The target is the ribosomal RNA small subunit methyltransferase G from an alphaproteobacterium, an enzyme that methylates the RNA of the small ribosomal subunit; the chain shown may be only one domain of it.

Target sequence: MITDNRDKTIRLLNLSDTGTEKMDAYVSLLEEWQSKMNLVSSSSLPDVWNRHVLDSGQLYKYIKDSDKTIFDFGSGAGFPALVLAIMDEGKNRKFHLVESDGKKCSFLETVIKECQLNAVVHNERIEKISVSSADLITARALAALDKLLAYALPYMSEKTRCLFLKGKKAPEEIKAAEKKWSFKKTIHLSLSGEEGRILELSEVKKK

The site combines several surfaces. Near the start of the target chain, M1 and I2 lie in a loop, and K8, R11 and L12 follow on a helix. A second helix offers P171, E172, I174, K175 and E178, with K168 in the loop before it. Strand residues K185 to L189, together with R197, form another part, and the loop S190 to E194 links them. The site is therefore mixed: greasy patches at L12, I187, L189 and L191, many positive charges, and a few acids.

The binder is a 67-residue minibinder made of two helices joined by a short loop.

Starting binder sequence: MEDEEEEELEELFQEFMYFLNLIENIVFELFEEHGGGDDDELYEEFMEILGKMNHWIIEVFAEELDQ

Predicted complex (target, then binder):
Amino acid sequence: MITDNRDKTIRLLNLSDTGTEKMDAYVSLLEEWQSKMNLVSSSSLPDVWNRHVLDSGQLYKYIKDSDKTIFDFGSGAGFPALVLAIMDEGKNRKFHLVESDGKKCSFLETVIKECQLNAVVHNERIEKISVSSADLITARALAALDKLLAYALPYMSEKTRCLFLKGKKAPEEIKAAEKKWSFKKTIHLSLSGEEGRILELSEVKKK
Amino acid sequence: MEDEEEEELEELFQEFMYFLNLIENIVFELFEEHGGGDDDELYEEFMEILGKMNHWIIEVFAEELDQ
């Protein structure tokens, strides 16, 4: 029997031994720093493996070989980007974490250094990043879909895809966004909870 | 559990997840074409049922791997 969410998460994500070691280090750093600042909600920390690690890592199977440059908006404590970077294990994808809170950025940089990740933190507002385009854009709990797409548009090329972690209101957010935006979409069920959804978008254009 | 049995269980799990995701996208397409008003509540019920089925199979899969 899996008696805690760590073992379940490792199995569902198919983490390697090295990936597991780095994920343990990340969770340990999160617990340590959470005593000093609000990186995640206090109620979610006891269930960190399910609510944060599994919730983030489930995106990895939707990352394509052609996705080399990945932007994560409003990275916060590093979900989903740092989990994905740990899972990427030498595939040489570059992760750009965008977070405007300097204390959160210090945490992110600590994890990147400790786990030797191919990632860089941009301590900036999303509107001010100097990187020209992304292959894949990720976000969790930053904004409603319409606003997320407005943030993302300057960094999109024709090939750019989005993977957004959403809750049970994803269908309503999609309908609202479709008033201003056109895109191809797929909704995926979540491994981490009954209400979670993964929204995969491509060919995003403003109407 | 033997490696062959574990591989078969993983294939069944992935197949079930594939079909649940297919059903969800079909239901969502129907909601976009015909939804609104009272139909929003019916759609929410479908999404909740699919989420529960998805969660149940994940728990069954995790338990079978533990033996």
């Amino acid at each position: 029997m899996i008696t805690d969410n760590r073992d379940k998460t490792i199995r569902l994500l198919n983490l390697s031994d090295t990936g597991t070691e780095k994920m343990d280090a990340y969770v340990s750093l999160l617990e340590e720093w959470q005593s000093k600042m609000n990186l995640v909600s206090s109620s979610s920390l006891p269930d960190v493996w399910n609510r944060h690690v599994l919730d983030s890592g489930q995106l990895y199977k939707y990352i394509k070989d052609s996705d080399k440059t990945i932007f994560d908006f409003g990275s916060g404590a590093g979900f989903p980007a740092l989990v994905l970077a740990i899972m990427d294990e030498g595939k040489n994808r570059k992760f750009h974490l965008v977070e405007s809170d300097g204390k959160k950025c210090s945490f992110l940089e600590t994890v990147i250094k400790e786990c030797q990740l191919n990632a860089v933190v941009h301590n900036e507002r999303i509107e001010k990043i100097s990187v020209s385009s992304a292959d894949l854009i990720t976000a969790r709990a930053l904004a409603a879909l319409d606003k997320l797409l407005a943030y993302a548009l300057p960094y999109m090329s024709e090939k750019t895809r989005c993977l957004f972690l959403k809750g049970k209101k994803a269908p309503e957010e999609i309908k609202a966004a479709e008033k201003k935006w056109s895109f191809k979409k797929t909704i995926h069920l979540s491994l981490s909870g009954e209400e979670g959804r993964i929204l995969e978008l491509s060919e995003v254009k403003k109407k | 559990m033997e490696d062959e049995e574990e591989e078969e269980l993983e294939e069944l799990f992935q197949e079930f997840m594939y079909f649940l995701n297919l059903i969800e996208n079909i239901v969502f397409e129907l909601f976009e074409e015909h939804g609104g008003g009272d139909d929003d509540e019916l759609y929410e019920e479908f999404m909740e049922i699919l989420g529960k089925m998805n969660h149940w199979i994940i728990e069954v899969f995790a338990e079978e791997l533990d033996q």

On the binder's first helix, F13 packs on target L12, F28 reaches P171, I174, K185 and I187, and E24 and E32 form salt bridges with R197 and K185. N21 and N25 use their side chains to hydrogen-bond to the target backbone at L189 and I187. On the second helix, N54 and I58 face the 189–191 stretch, while E59 pairs with K8. Every structure here is a computed model, and every gain, loss or tie is a computational estimate, not a laboratory measurement. Each mutant is compared with the working design, the best version so far.

The first mutant carries A62L, near the end of the binder's second helix. It outperforms the starting design in silico by a large margin and becomes the working design. A62 is a small side chain that only comes near target R11. L62 reaches I2, K8 and L12. The likely reason is that a larger greasy side chain covers apolar surface that alanine leaves open. The change has side effects: binder H55 gains hydrogen bonds to the backbone of S190 and G193, while D66 loses its salt bridge with R11.

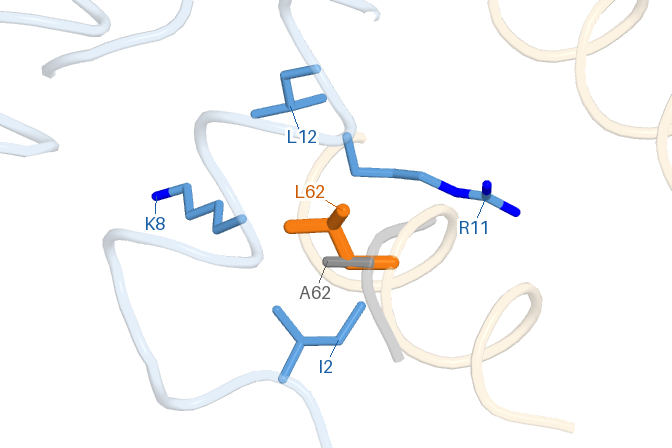
Close-up of A62L, with the old side chain in gray, the new one in orange, and target residues I2, K8, R11 and L12 in blue. These views use one predicted model apiece and draw its polar contacts as dashes; the description keeps to bonds found in a majority of the models.

The next mutation is M47R, early in the binder's second helix. The mutant comes out ahead in the prediction and is carried forward. M47 packs on target K168, P171 and R197, and its backbone hydrogen-bonds to R197. R47 keeps that backbone bond and the packing on P171, gives up the side-chain contacts with K168 and R197, and forms a salt bridge with E172. A positive charge beside an acid probably suits this spot better than an uncharged methionine.

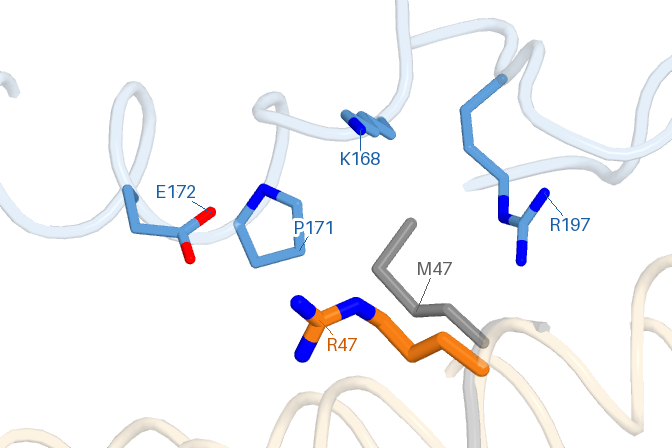
Close-up of M47R with target residues K168, P171, E172 and R197.

N54Y changes a residue in the middle of the second helix, facing the target's 189–191 stretch. The mutant is predicted to bind better than the working design and replaces it. N54 packs on L189 and hydrogen-bonds to the backbone of S190. Y54 loses that bond but spreads over L189, S190 and L191. The broader aromatic surface probably more than repays the lost bond. Nearby, binder N21 and H55 gain packing on L189 and L191, and E44 now pairs with K168 instead of sitting close to the like-charged E172.

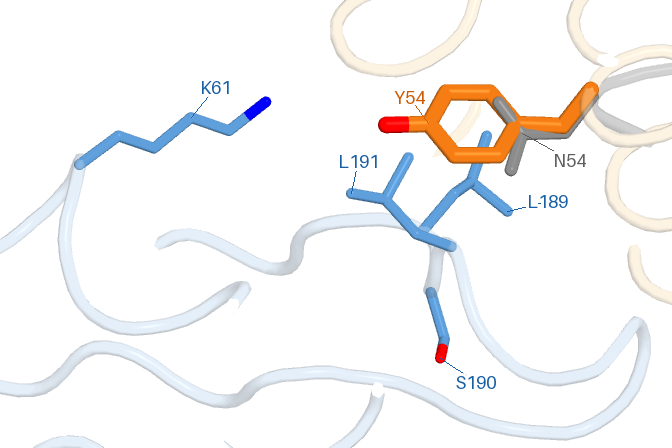
Close-up of N54Y with target residues K61, L189, S190 and L191.

N25W falls on the first helix, opposite the target strand around I187. Predicted binding is greatly reduced, and the working design stays as it was. N25 packs on I187 and hydrogen-bonds to its backbone. W25 has neither contact and lies against K185 and T186 instead. The size of tryptophan is the likeliest problem. Contacts at the far end of the interface go too, including those of binder L62 with I2 and of D66 with M1.

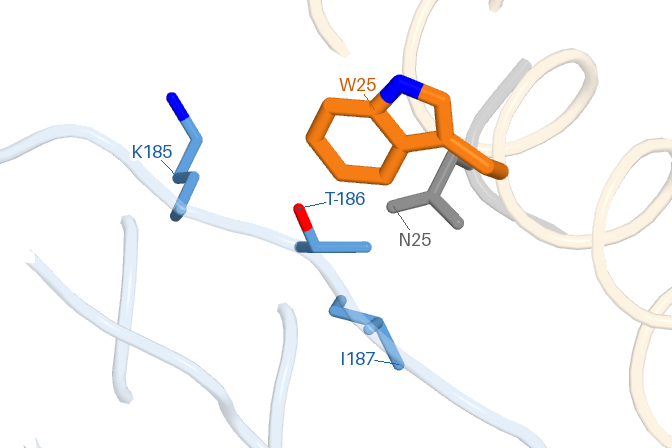
Close-up of N25W with target residues K185, T186 and I187.

D66F sits almost at the binder's C-terminus. Predicted binding is essentially unchanged, so the mutation is not carried forward. D66 hydrogen-bonds to the backbone of M1 and I2 and packs on both. F66 gives all of this up and only comes near R11. The contacts alone would suggest a loss, so those bonds to the target's first residues probably contribute little to the prediction.

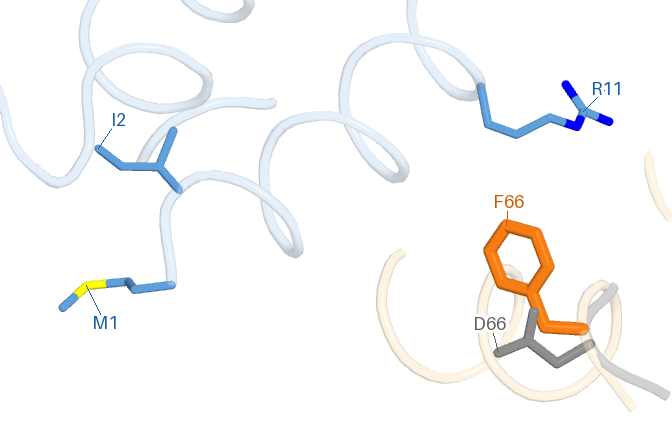
Close-up of D66F with target residues M1, I2 and R11.

H55R lies next to Y54 on the second helix, over the target loop. The mutant underperforms the working design in silico and is set aside. H55 hydrogen-bonds to the backbone of S190 and G193 and packs on L191, S192, G193 and E194. R55 also makes backbone hydrogen bonds, now to L191 and S192, but no longer packs on L191. That lost packing may matter, though the contacts explain the drop only in part: arginine's charge is close to E194, which should be favorable.

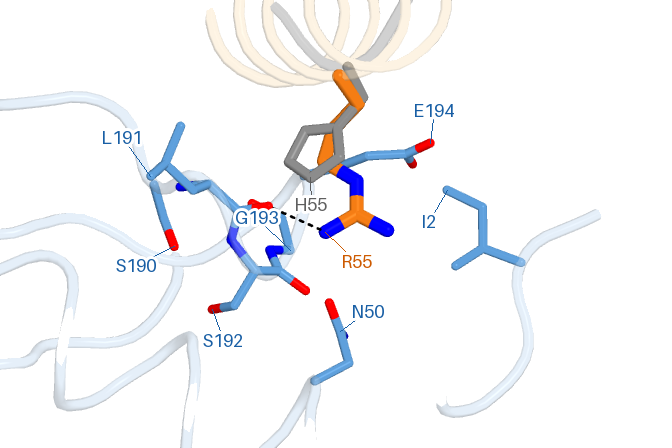
Close-up of H55R with target residues I2, N50, S190, L191, S192, G193 and E194.

With N21S, the site is one turn before N25 on the first helix. The mutant comes out behind in the prediction, and the working design stands. N21 packs on target L189 and hydrogen-bonds to its backbone. S21 makes no firm contact, only coming near I187, H188 and L189. Serine is shorter, and probably cannot replace what asparagine does here. Binder E24 also loses its packing on I187 and L189, so the damage spreads beyond the mutated residue.

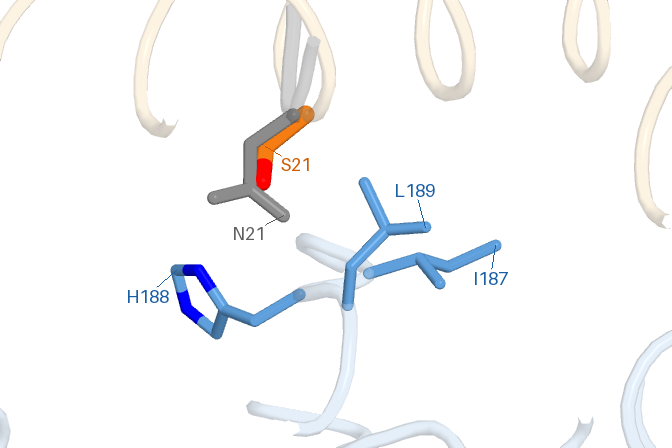
Close-up of N21S with target residues I187, H188 and L189.

N25Q returns to the position opposite I187. Its predicted binding is level with the working design, which is kept. Q25 retains the side-chain hydrogen bond to the backbone of I187 and trades packing on I187 for packing on T186. Glutamine has the same amide group on a slightly longer chain, so a similar result is reasonable. Elsewhere, E44 loses its salt bridge with K168 and L62 loses its packing on L12, without a visible cost.

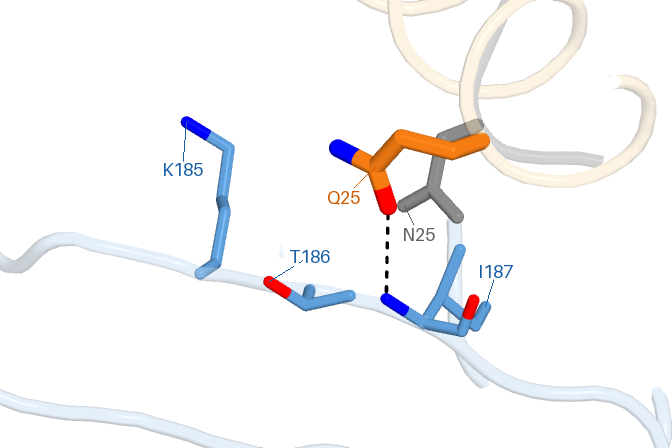
Close-up of N25Q with target residues K185, T186 and I187.

N25M puts a greasy, unbranched side chain at the same place. The prediction is again a tie, and the working design is unchanged. M25 packs on T186 but cannot keep the side-chain hydrogen bond to I187. Since the prediction holds without that bond, its loss is unlikely to be what sinks tryptophan here. Bulk remains the better explanation: medium-sized side chains are tolerated, polar or not.

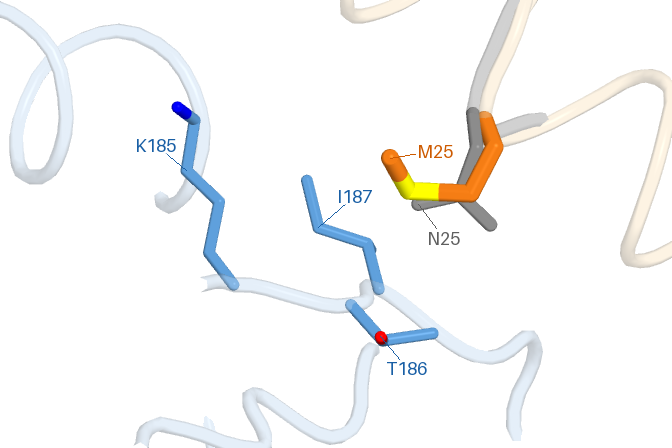
Close-up of N25M with target residues K185, T186 and I187.

L65D is near the end of the second helix, beside target R11. The mutant is predicted to bind worse, and leucine stays. L65 packs on R11, whereas D65 forms a salt bridge with it. On charge alone the swap looks attractive, yet it is not favored. Aspartate is smaller and polar, so the loss of greasy surface probably outweighs the new ion pair. Binder L62 also loses its contact with I2, although the same loss accompanies D66F, which ties.

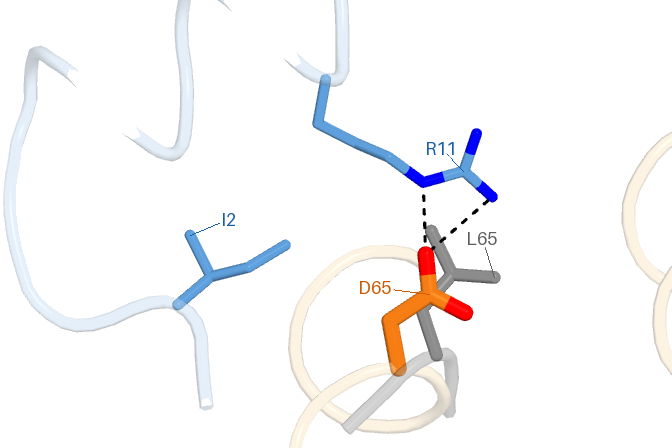
Close-up of L65D with target residues I2 and R11.

R47K keeps the positive charge at position 47 while changing the side chain that carries it. This mutant falls behind in the prediction, so R47 remains. In the working design R47 packs on P171, and its backbone hydrogen-bonds to R197; the salt bridge with E172 seen when arginine first appears is no longer present. K47 does form that salt bridge, hydrogen-bonds to the backbone of K168, and keeps the backbone bond to R197, but loses the packing on P171. Positive charge is evidently not enough by itself. The lost packing may contribute, but the contacts do not settle the matter.

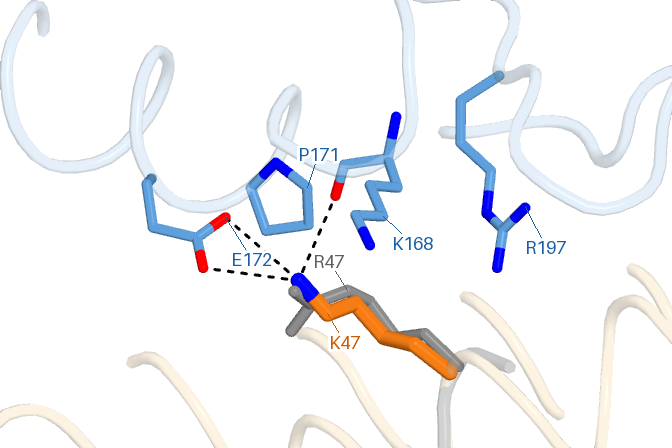
Close-up of R47K with target residues K168, P171, E172 and R197.

L50I exchanges two greasy side chains of equal size, one turn before Y54. Predicted binding does not move, and L50 is kept. L50 only comes near target L189, while I50 packs on it. L62 loses its contact with I2 at the same time. With size and polarity so well matched, a tie is unsurprising.

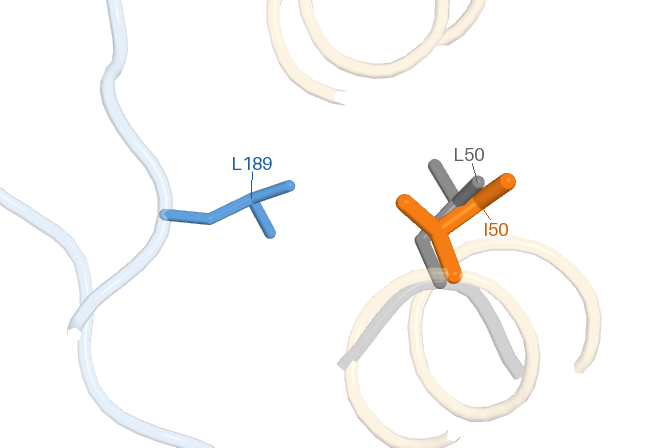
Close-up of L50I with target residue L189.

K52R is another like-for-like swap, this time of positive residues on the second helix near target E194. The two designs are predicted to bind about equally, and K52 stays. K52 merely approaches E194; R52 packs on it. Binder E44 loses its salt bridge with K168. The charge is the same before and after, which fits the flat result.

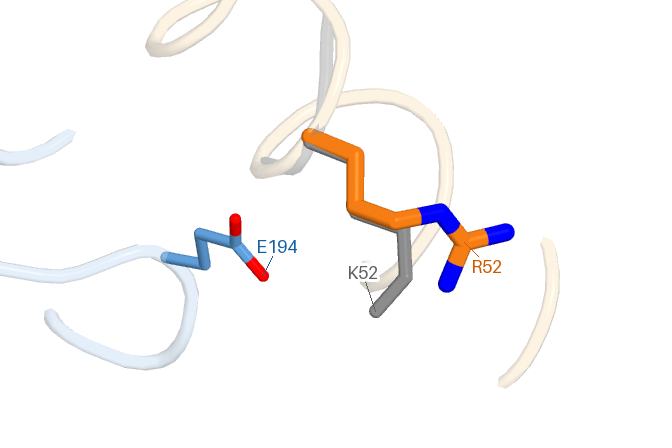
Close-up of K52R with target residue E194.

I58W affects the second helix where it faces both L12 and L191 of the target. The mutant does far worse in silico, and I58 is retained. I58 packs on both leucines, bridging two greasy patches. With W58 the model does not settle on a trustworthy arrangement of the complex, so no new contacts can be read. Tryptophan is probably too large for a space that isoleucine fills.

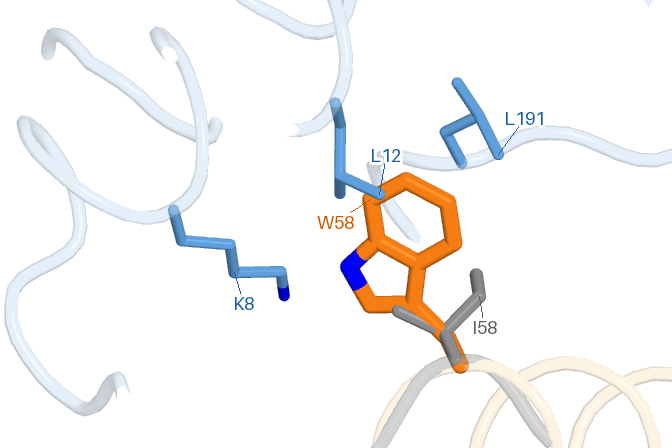
Close-up of I58W, with the mutant laid onto the earlier design's pose, and target residues K8, L12 and L191.

E44Y replaces an acid at the start of the second helix with an aromatic residue. Predicted binding stays about where it was, and the working design keeps E44. E44 forms a salt bridge with K168; Y44 packs on P171 instead. One kind of contact seems to stand in for the other. The pairing with K168 also disappears in several other mutants that tie, so it looks dispensable.

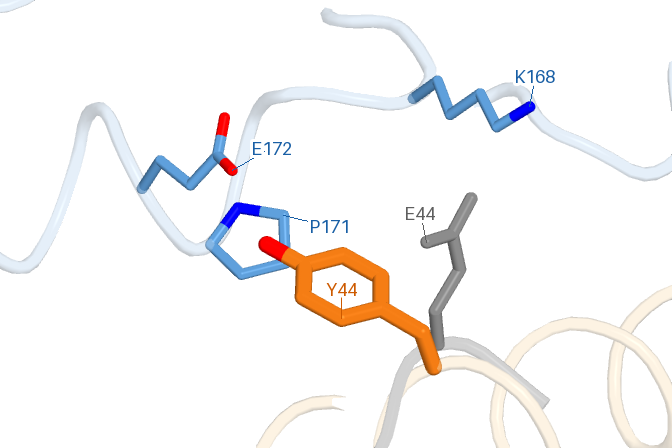
Close-up of E44Y with target residues K168, P171 and E172.

M17F sits on the first helix, one turn before N21. The mutant is predicted to bind less well, and M17 is kept. M17 only comes near target L191, and F17 makes no lasting contact with the target at all. The larger, stiffer aromatic ring may fit poorly here, but so little contact is involved that the interface does not really explain the drop.

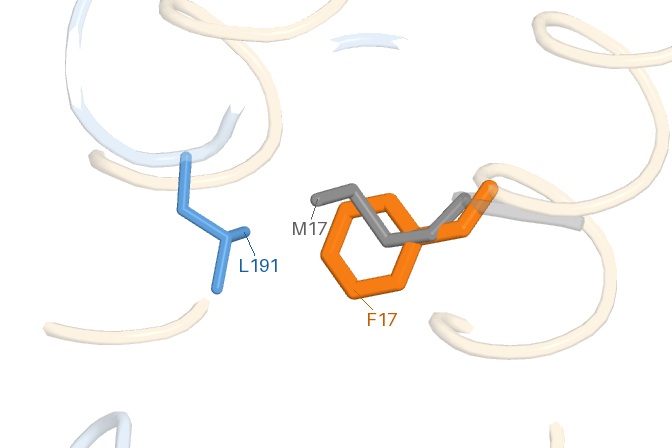
Close-up of M17F with target residue L191.

The best design is therefore the starting binder with A62L, M47R and N54Y, and it is predicted to bind far better than the start.

Final binder sequence: MEDEEEEELEELFQEFMYFLNLIENIVFELFEEHGGGDDDELYEEFREILGKMYHWIIEVFLEELDQ

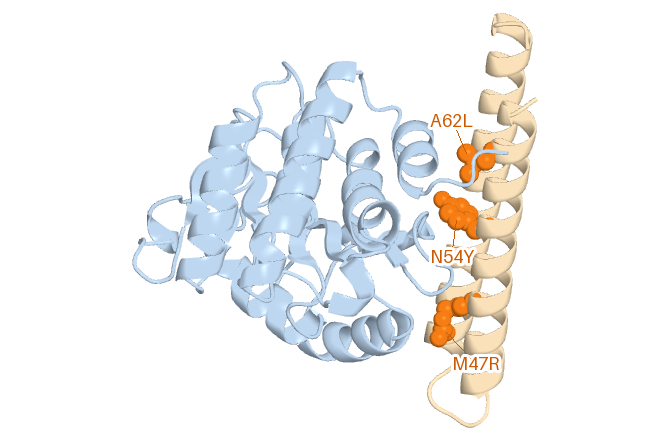
The whole final complex, with the target in pale blue, the binder in pale orange, and the side chains that differ from the start as orange spheres.

What the predictions favor is a binder that covers this target's greasy patches with side chains of the right size, and adds polar contacts where the strand and loop expose their backbone. The clearest gain comes at position 62, where leucine covers I2, K8 and L12. I58 bridges L12 and L191 and should not become tryptophan. Leucine at 65 is preferred to aspartate, even though aspartate can pair with R11.

Around L189 to L191, a broad aromatic residue at 54 is favored over asparagine. H55 beside it is better left as histidine than changed to arginine. N21 appears to need a side chain that can both reach L189 and bond to its backbone, which serine does not manage. Position 25 is more forgiving: asparagine, glutamine and methionine are equivalent in the prediction, but tryptophan is strongly disfavored.

Near P171 and E172, arginine at 47 is preferred to both methionine and lysine, for reasons the contacts only partly show. Positions 44, 50, 52 and 66 tolerate the single changes tried, so they are reasonable places to adjust other properties. M17 is best left alone, with phenylalanine disfavored there. F28, E24 and E32 make substantial contacts in the final model, but they are never varied, so their importance is expected rather than tested. The main things to avoid are oversized side chains in filled spaces, and giving up well-placed greasy contact for a salt bridge alone.